# Nanobody substitutions against a bacterial plasmid stabilization protein

The target was a bacterial protein of a plasmid stabilization system, or possibly one domain of it.

Target sequence: MNIKLITTIEYNQTFSRAYKKLSLKEKILAEKREKIFRQNAFDPKLKTHKLKGKLKDYWLFSITYSHRILFKFTIKGKVLFYDIGDHDIYQ

The binder was a 119-residue nanobody, with three binding loops called CDR1, CDR2 and CDR3.

Starting sequence: QVQLQESGGGLVQSGGSLRLSCAASRNIARFLELGWYRQAPGNQRELVASIDMDDIIKYVDSVKGRFTISRDIAENTVYLQMNSLNPEDTAVYYCKGLLLRRDPGYDYWGKGTQVTVSS

The predicted pose of the binder on its target:
């Protein structure tokens, strides 16, 4: 079993602004998923995957059916969260 | 839909300056990459300058030191300051934005603005 422990999460300003706009229910779900993510970034519940092509080096993991967190791995055990939101918000 | 609208092009004499603006219909802080491209008649569209979410900036060699890309989140606008223009800079300039929609993502393009540099 290959476990990816995350020791440090940094937050881009865009992520922080987007997080503040979430409903209380959405914040609770995001916090639960971030807790799972810290224990293993590749936990199957998260559906963590690397983006292709133009978005190389970016990754997504799921908070809900519709909500995702956009991030990158920076150095061992460290990640940077760029954004959180419903996929439709980017359209 | 996402819309990008360029302005600030025109006719300028060699050695002159222009400032291009690109207004976006969506929050530019959420673009993974924003940039300026140009296309002269008979040529392919080429990158001029880009800026990403980490504020990493790239320039094509021919414009380094003369052009500056920047963005203003509050005004929701990306800029290209063009100094020391020469006739080889004559082209249609396009604003481009890369957004996450679905994997792999999607490029959005403006309609372009003409820049003509006379000798």
């Amino acid at each position: 079993m290959n476990i990816k422990l995350i020791t440090t999460i940094e937050y881009n300003q865009t992520f922080s602004r987007a997080y503040k706009k979430l409903s209380l229910k959405e914040k609770i779900l995001a916090e639960k998923r971030e807790k799972i993510f810290r224990q293993n970034a590749f936990d199957p519940k998260l559906k963590t995957h690397k983006l292709k092509g133009k978005l190389k080096d970016y990754w997504l993991f799921s908070i809900t059916y519709s909500h995702r967190i956009l991030f990158k791995f920076t150095i061992k055990g460290k990640v940077l969260f760029y954004d959180i939101g419903d996929h439709d918000i980017y359209q | 839909q996402v819309q990008l609208q360029e302005s600030g092009g025109g006719l300028v004499q060699s050695g002159g300056s222009l400032r291009l603006s690109c207004a976006a219909s969506r929050n530019i802080a959420r673009f993974l990459e924003l940039g300026w491209y140009r296309q002269a008649p008979g040529n392919q569209r080429e990158l001029v300058a880009s800026i990403d979410m980490d504020d990493i900036i790239k320039y094509v060699d021919s414009v380094k030191g003369r052009f500056t890309i920047s963005r203003d989140i509050a005004e929701n606008t990306v800029y290209l300051q063009m100094n020391s223009l020469n006739p080889e800079d004559t082209a249609v300039y396009y604003c481009k934005g890369l957004l996450l929609r679905r994997d792999p993502g999607y490029d959005y393009w403006g309609k372009g603005t003409q820049v003509t540099v006379s000798s």

The target's site combined a largely hydrophobic patch (L51, L55, Y58, L60, L70 and Y82), the charged K54, K72 and D83, helical T14, and a tail ending at Q91. Both chains are numbered sequentially, without an antibody numbering scheme. All structures and binding effects described here were computed, not measured. Each step modified the best design so far, and all substituted positions belong to the binder.

## 1. Positions 32, 102 and 103

Substituting L to E at position 32, R to Y at position 102 and D to K at position 103 was predicted to be highly detrimental to binding. No reliable pose emerged, and the starting design was kept.

In CDR1, L32 had rested against the target's L55, Y58 and L70, a costly place to bury a charge. In CDR3, R102 had only grazed the target's H87, while D103 had packed against L51 and K52 and hydrogen-bonded to the K52 backbone. Lysine there may have been repelled by K52, but the three effects could not be separated.

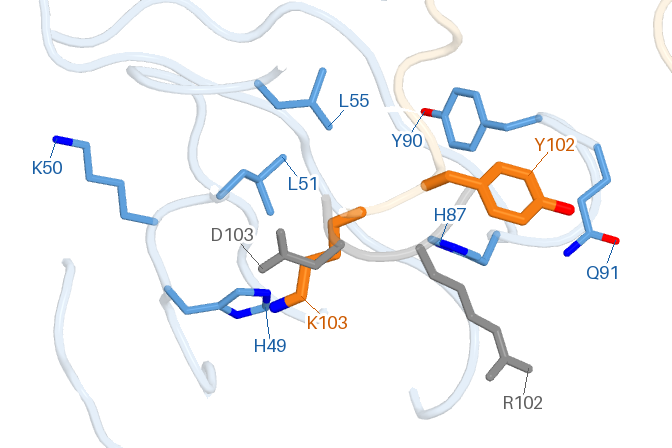
R to Y at position 102 and D to K at position 103, laid onto the earlier pose near target H49, L51 and H87, with old side chains gray, new ones orange and target residues blue. These views use one predicted model apiece and draw its polar contacts as dashes; the description keeps to bonds found in a majority of the models.

## 2. Positions 32 and 54

With L to F at position 32 and D to G at position 54, the predicted hold on the target was far looser. The variant could not be placed confidently and was discarded.

D54, in CDR2, had formed a salt bridge with the target's K72 and both hydrogen-bonded to and packed against Y82. Glycine has no side chain to do this, and phenylalanine may also have crowded the patch that L32 occupied.

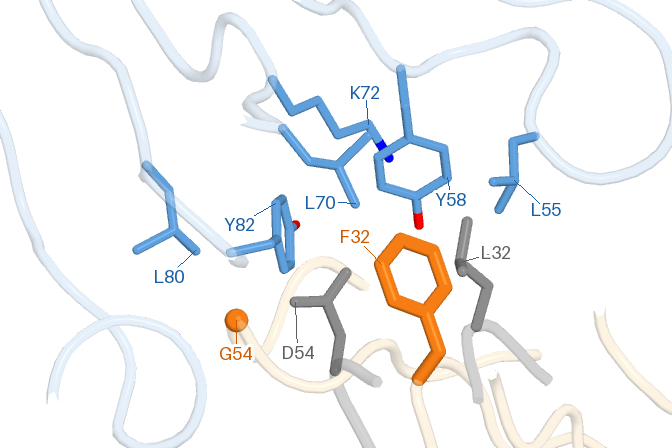
L to F at position 32 and D to G at position 54, with target L55, Y58, L70, K72 and Y82.

## 3. Position 26

In terms of predicted binding, R to L at position 26 was a step backward, and it was not kept.

R26, in CDR1, had lain against the target's Q91 and hydrogen-bonded to its backbone. Leucine gave no dependable pose, perhaps because a shorter, wholly nonpolar side chain suited the polar chain end poorly.

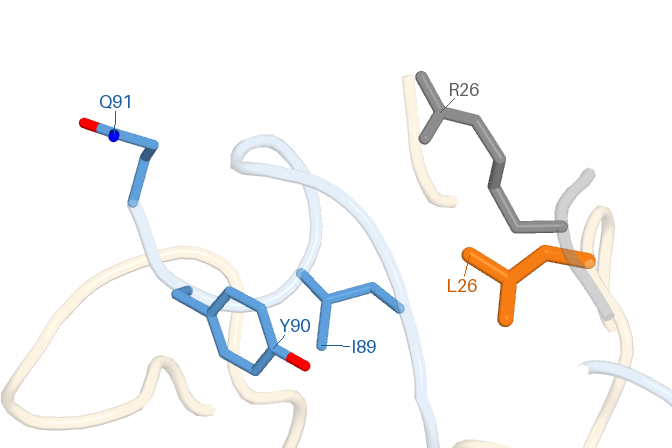
R to L at position 26, beside target I89, Y90 and Q91.

## 4. Position 57

Substituting I to T at position 57 was predicted to be neutral for binding, so the starting design remained the best so far.

Neither side chain at this CDR2 position made lasting contact with the target. The salt bridge from D54 to the target's K72 disappeared from the model without an evident penalty.

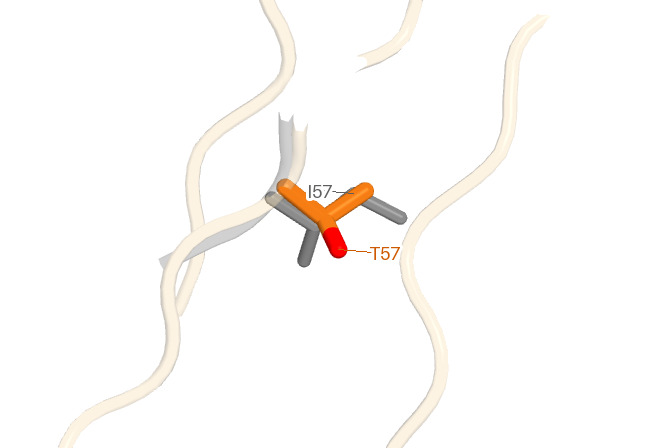
I to T at position 57, with no target residue close enough to be drawn.

## 5. Positions 30 and 100

After R to L at position 30 and L to I at position 100, the modelled grip was much weaker. No convincing pose was found, and both were dropped.

R30, in CDR1, had packed against the target's D83, paired with its charge and hydrogen-bonded to the I84 backbone. Leucine could supply neither polar interaction. L100, in CDR3, had packed against the target's L51 and L60, where isoleucine's earlier branching might have fitted less well.

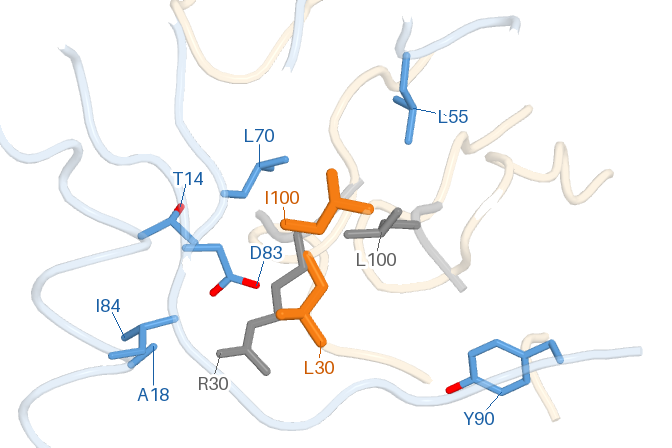
R to L at position 30 and L to I at position 100, with target L55, L70, D83 and I84.

## 6. Position 32

For computed binding, L to M at position 32 was neither a gain nor a loss, and leucine was retained.

Methionine covered the same target residues, L55, Y58 and L70, suggesting that the patch accepted another flexible hydrophobic chain. The binder's M53 gained packing against L70, while its A29 lost a backbone hydrogen bond to the target's T14.

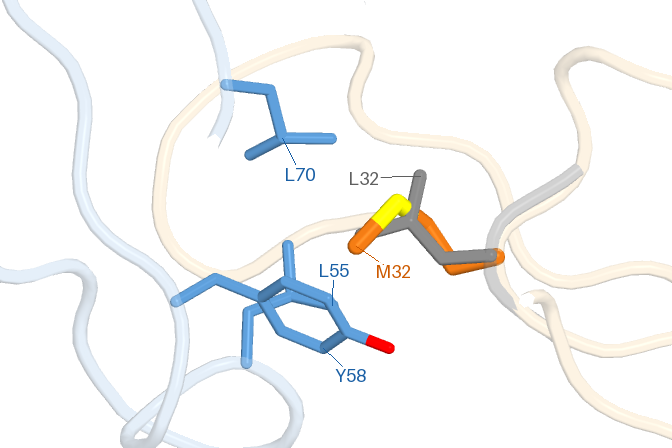
L to M at position 32, against target L55, Y58 and L70.

## 7. Position 105

Substituting G to A at position 105 was predicted to benefit binding, and the variant became the best design so far.

The contacts did not explain this. Both residues merely brushed the target's L55, and the binder lost the A29 bond to T14 and the packing of L98 against K54. Alanine may have restrained the CDR3 backbone in a useful shape.

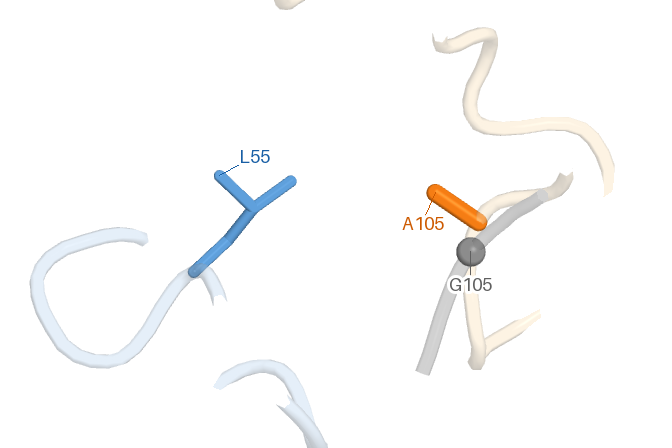
G to A at position 105, near target L55.

## 8. Position 102

With R to G at position 102, the predicted hold was looser, and arginine stayed.

In this background R102 had packed against the target's H87, whereas glycine only skirted L60, R68 and H87. The binder's D103 exchanged its contacts with K52 for a hydrogen bond to H49, and its K96 came close to the target's like-charged K54. Lost packing and repulsion may both have contributed.

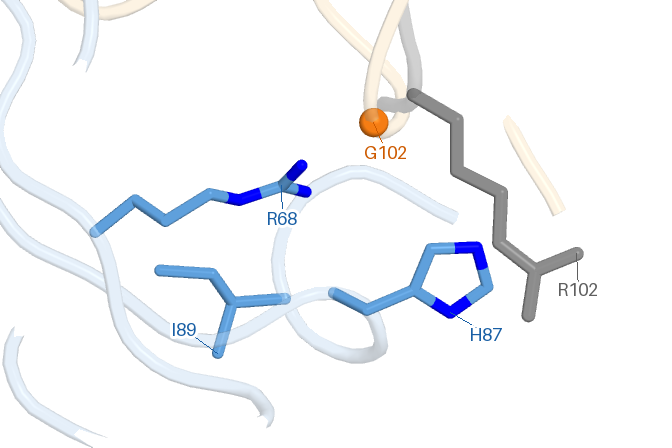
R to G at position 102, with target R68, H87 and I89.

## 9. Positions 29, 30 and 54

Together, A to Y at position 29, R to N at position 30 and D to K at position 54 were a large step backward in predicted binding. The variant had no credible pose and was set aside.

A29 had lightly touched the target's T14, possibly leaving little room for tyrosine. Asparagine removed the charge that paired with the target's D83, and lysine put a positive charge where D54 had paired with K72. Any of these could have been responsible.

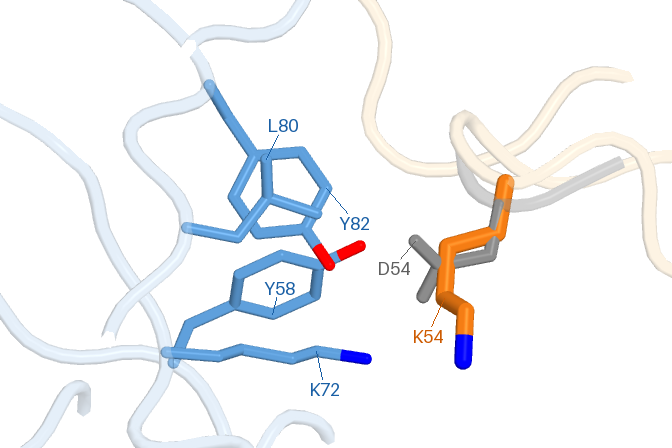
D to K at position 54, laid onto the earlier pose near target Y58, K72 and Y82.

## 10. Positions 54, 101 and 105

Substituting D to N at position 54, R to H at position 101 and A to L at position 105 was expected to harm binding severely. The pose became uncertain, and none was kept.

Asparagine resembles aspartate in shape but cannot form a salt bridge with the target's K72. In CDR3, R101 had made only glancing contact with the target's H87, D88 and I89, as had A105 with L55. The lost charge was a plausible cause, although leucine's bulk might also have disturbed the loop.

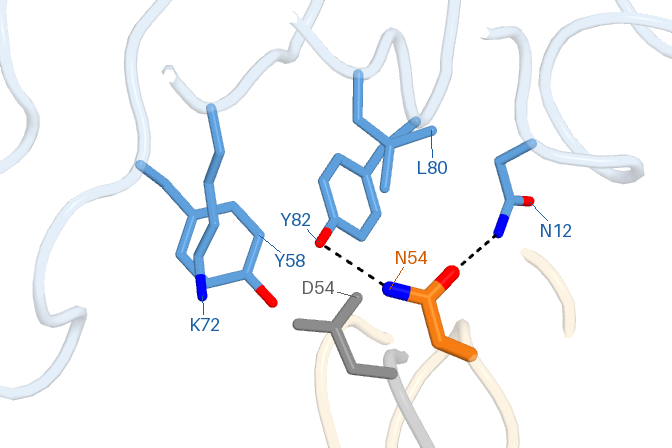
D to N at position 54, with target N12, K72 and Y82.

## 11. Position 33

Following E to D at position 33, the computed grip was weaker, and the substitution was rejected.

Neither acid at this CDR1 position steadily touched the target, so the effect was presumably indirect. The binder's R30 gained packing against I89 and its L98 against K54, while D103 traded packing against K52 for a hydrogen bond to H49. These shifts offered no clear explanation.

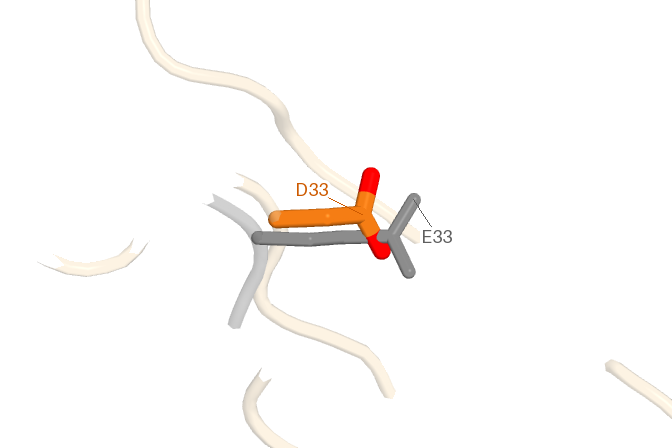
E to D at position 33, with no target residue near enough to appear.

## 12. Positions 104, 105 and 106

In terms of predicted binding, P to E at position 104, A to G at position 105 and Y to V at position 106 were jointly an improvement. All were carried forward, returning position 105 to its original glycine.

These CDR3 residues had little direct contact. E104 newly brushed the target's L55, G105 brushed K54 and L55, and position 106 remained out of steady contact. Elsewhere, the binder's A29 regained its bond to T14, L32 packed against L70, and M53 against T14. CDR3 gave up packing against L51 and H87 and its hydrogen bond to K52. Removing proline may have let the loop resettle, but no substitution could be credited alone.

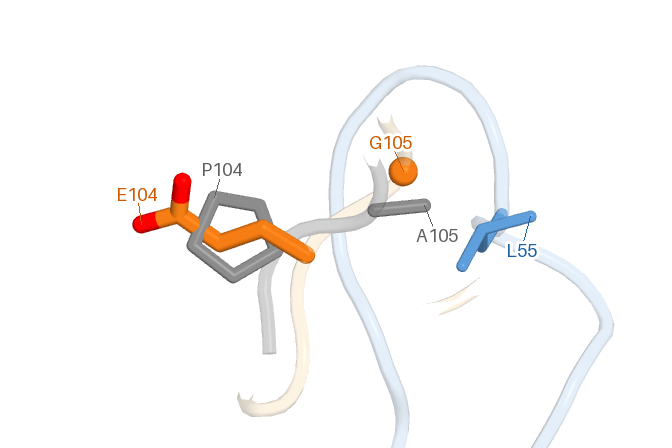
P to E at position 104 and A to G at position 105, near target L55.

## 13. Positions 102 and 104

Substituting R to G at position 102 and E to D at position 104 was predicted to favor binding, giving a new best design so far.

R102 had by then lost steady contact with the target. The G102 backbone hydrogen-bonded to the target's R68 and to the backbone of H87, while D104, like E104, only grazed L55. The binder's R26 also gained a bond to the Y90 backbone.

The same glycine had been predicted to hurt in step 8, when arginine still had packing to lose. Its value therefore seemed to depend on the surrounding loop, including possibly the new D104.

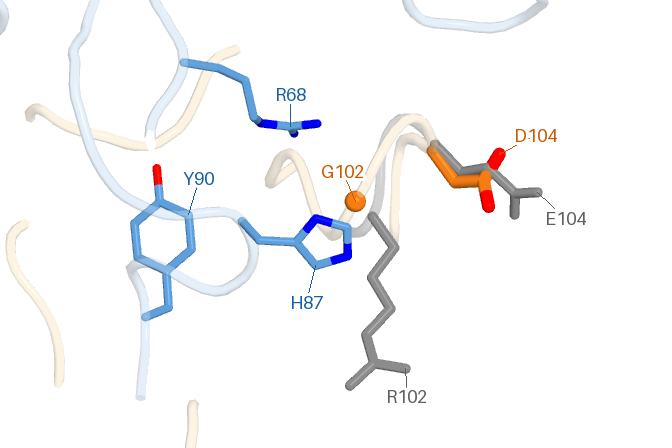
R to G at position 102 and E to D at position 104, with target R68, H87 and Y90.

## 14. Position 26

With R to Y at position 26, the predicted hold was neither tighter nor looser, and arginine was retained.

Tyrosine packed against the target's D88 in place of arginine's hydrogen bond to the Y90 backbone, and the binder's L99 lost its packing against Y90. A long side chain with a polar tip may have sufficed here, although leucine had been tested in a different background.

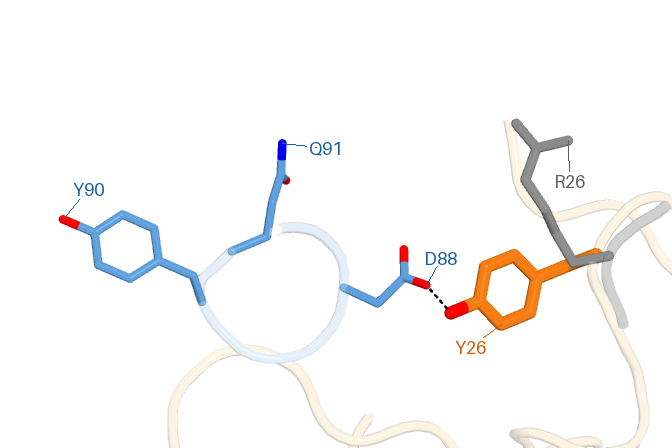
R to Y at position 26, beside target D88, Y90 and Q91.

## 15. Positions 100, 102 and 105

For modelled binding, L to Y at position 100, G to Q at position 102 and G to L at position 105 were a major setback. No trustworthy pose remained, and the set was discarded.

L100 had packed against the target's L55, G102 had bonded through its backbone to R68 and H87, and G105 had lain just beside K54 and L55. Every substitution added bulk, which may have prevented CDR3 from settling closely against the target.

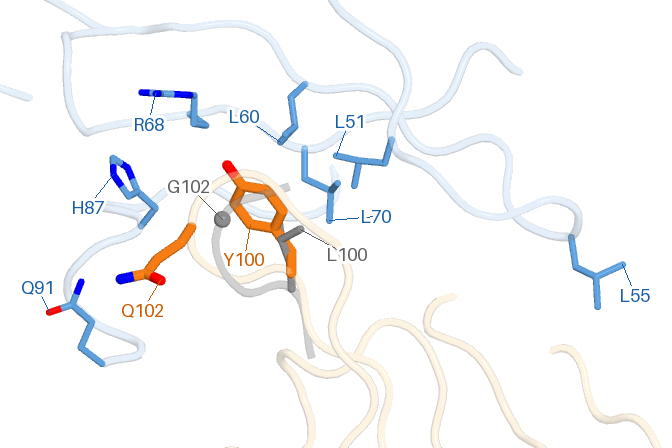
L to Y at position 100 and G to Q at position 102, with target L55, L60, R68 and H87.

## 16. Positions 31 and 32

Substituting F to Y at position 31 and L to F at position 32 was predicted to be detrimental to binding, and neither was adopted.

Position 31 had no lasting target contact in either form, and F32 still met the target's L55, Y58 and L70. The binder gained packing from R30 to D83, M53 to L70 and L100 to L51. However, A29 lost its bond to T14, and R30 lost its bond to I84 and its packing against Y90. The rigid ring may have displaced CDR1, though an effect of Y31 could not be excluded.

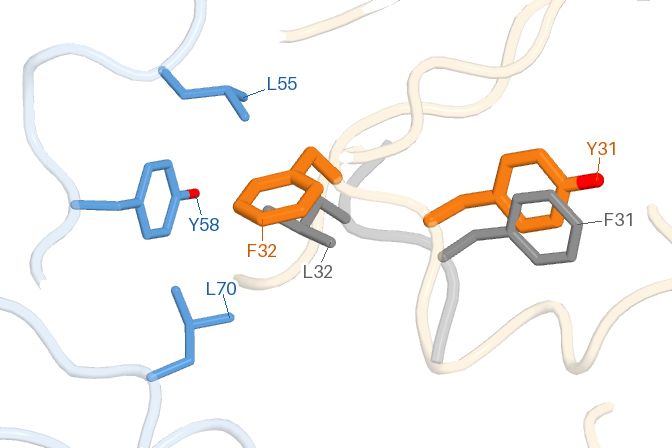
F to Y at position 31 and L to F at position 32, with target L55, Y58 and L70.

## The final design and the target's preferences

The design from step 13 was the best overall, with a confidently modelled interface and far better predicted binding than the start.

Final sequence: QVQLQESGGGLVQSGGSLRLSCAASRNIARFLELGWYRQAPGNQRELVASIDMDDIIKYVDSVKGRFTISRDIAENTVYLQMNSLNPEDTAVYYCKGLLLRGDDGVDYWGKGTQVTVSS

Its net substitutions all lay in CDR3: R to G at position 102, P to D at position 104 and Y to V at position 106.

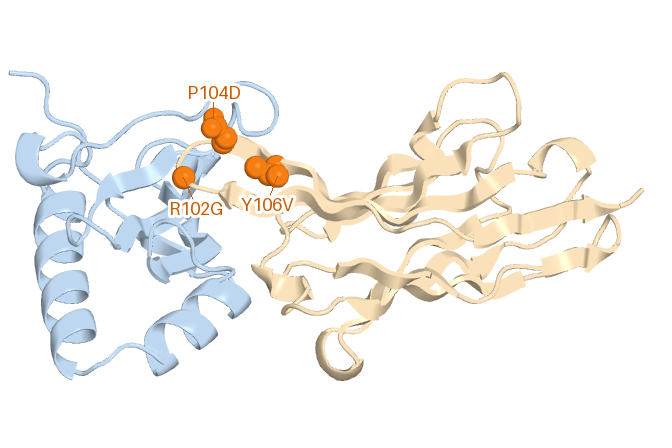
The final complex, with the target pale blue, the binder pale orange and side chains differing from the start shown as orange spheres.

The predictions favored a hydrophobic center ringed by complementary charges. In the binder, position 32 suited leucine or methionine against the target's L55, Y58 and L70. The binder's L98 and L100 also covered L55, its L99 met Y90, and its M53 met T14 and Y82. Around them, the binder's R30 paired with the target's D83, D54 with K72, D103 with R68, and D107 with K54. Position 26 accepted arginine or tyrosine beside the target's tail. In CDR3, glycine at 102 was favored in the company of D104 and V106, where its backbone could reach R68 and H87, and the better designs had glycine or alanine at 105.

The predictions argued against replacing R30 or D54, placing a charge or aromatic ring at 32, and adding bulk at 100 or 105, although these were all tested only in combinations. Leucine at 26 and aspartate at 33 were each disfavored on their own.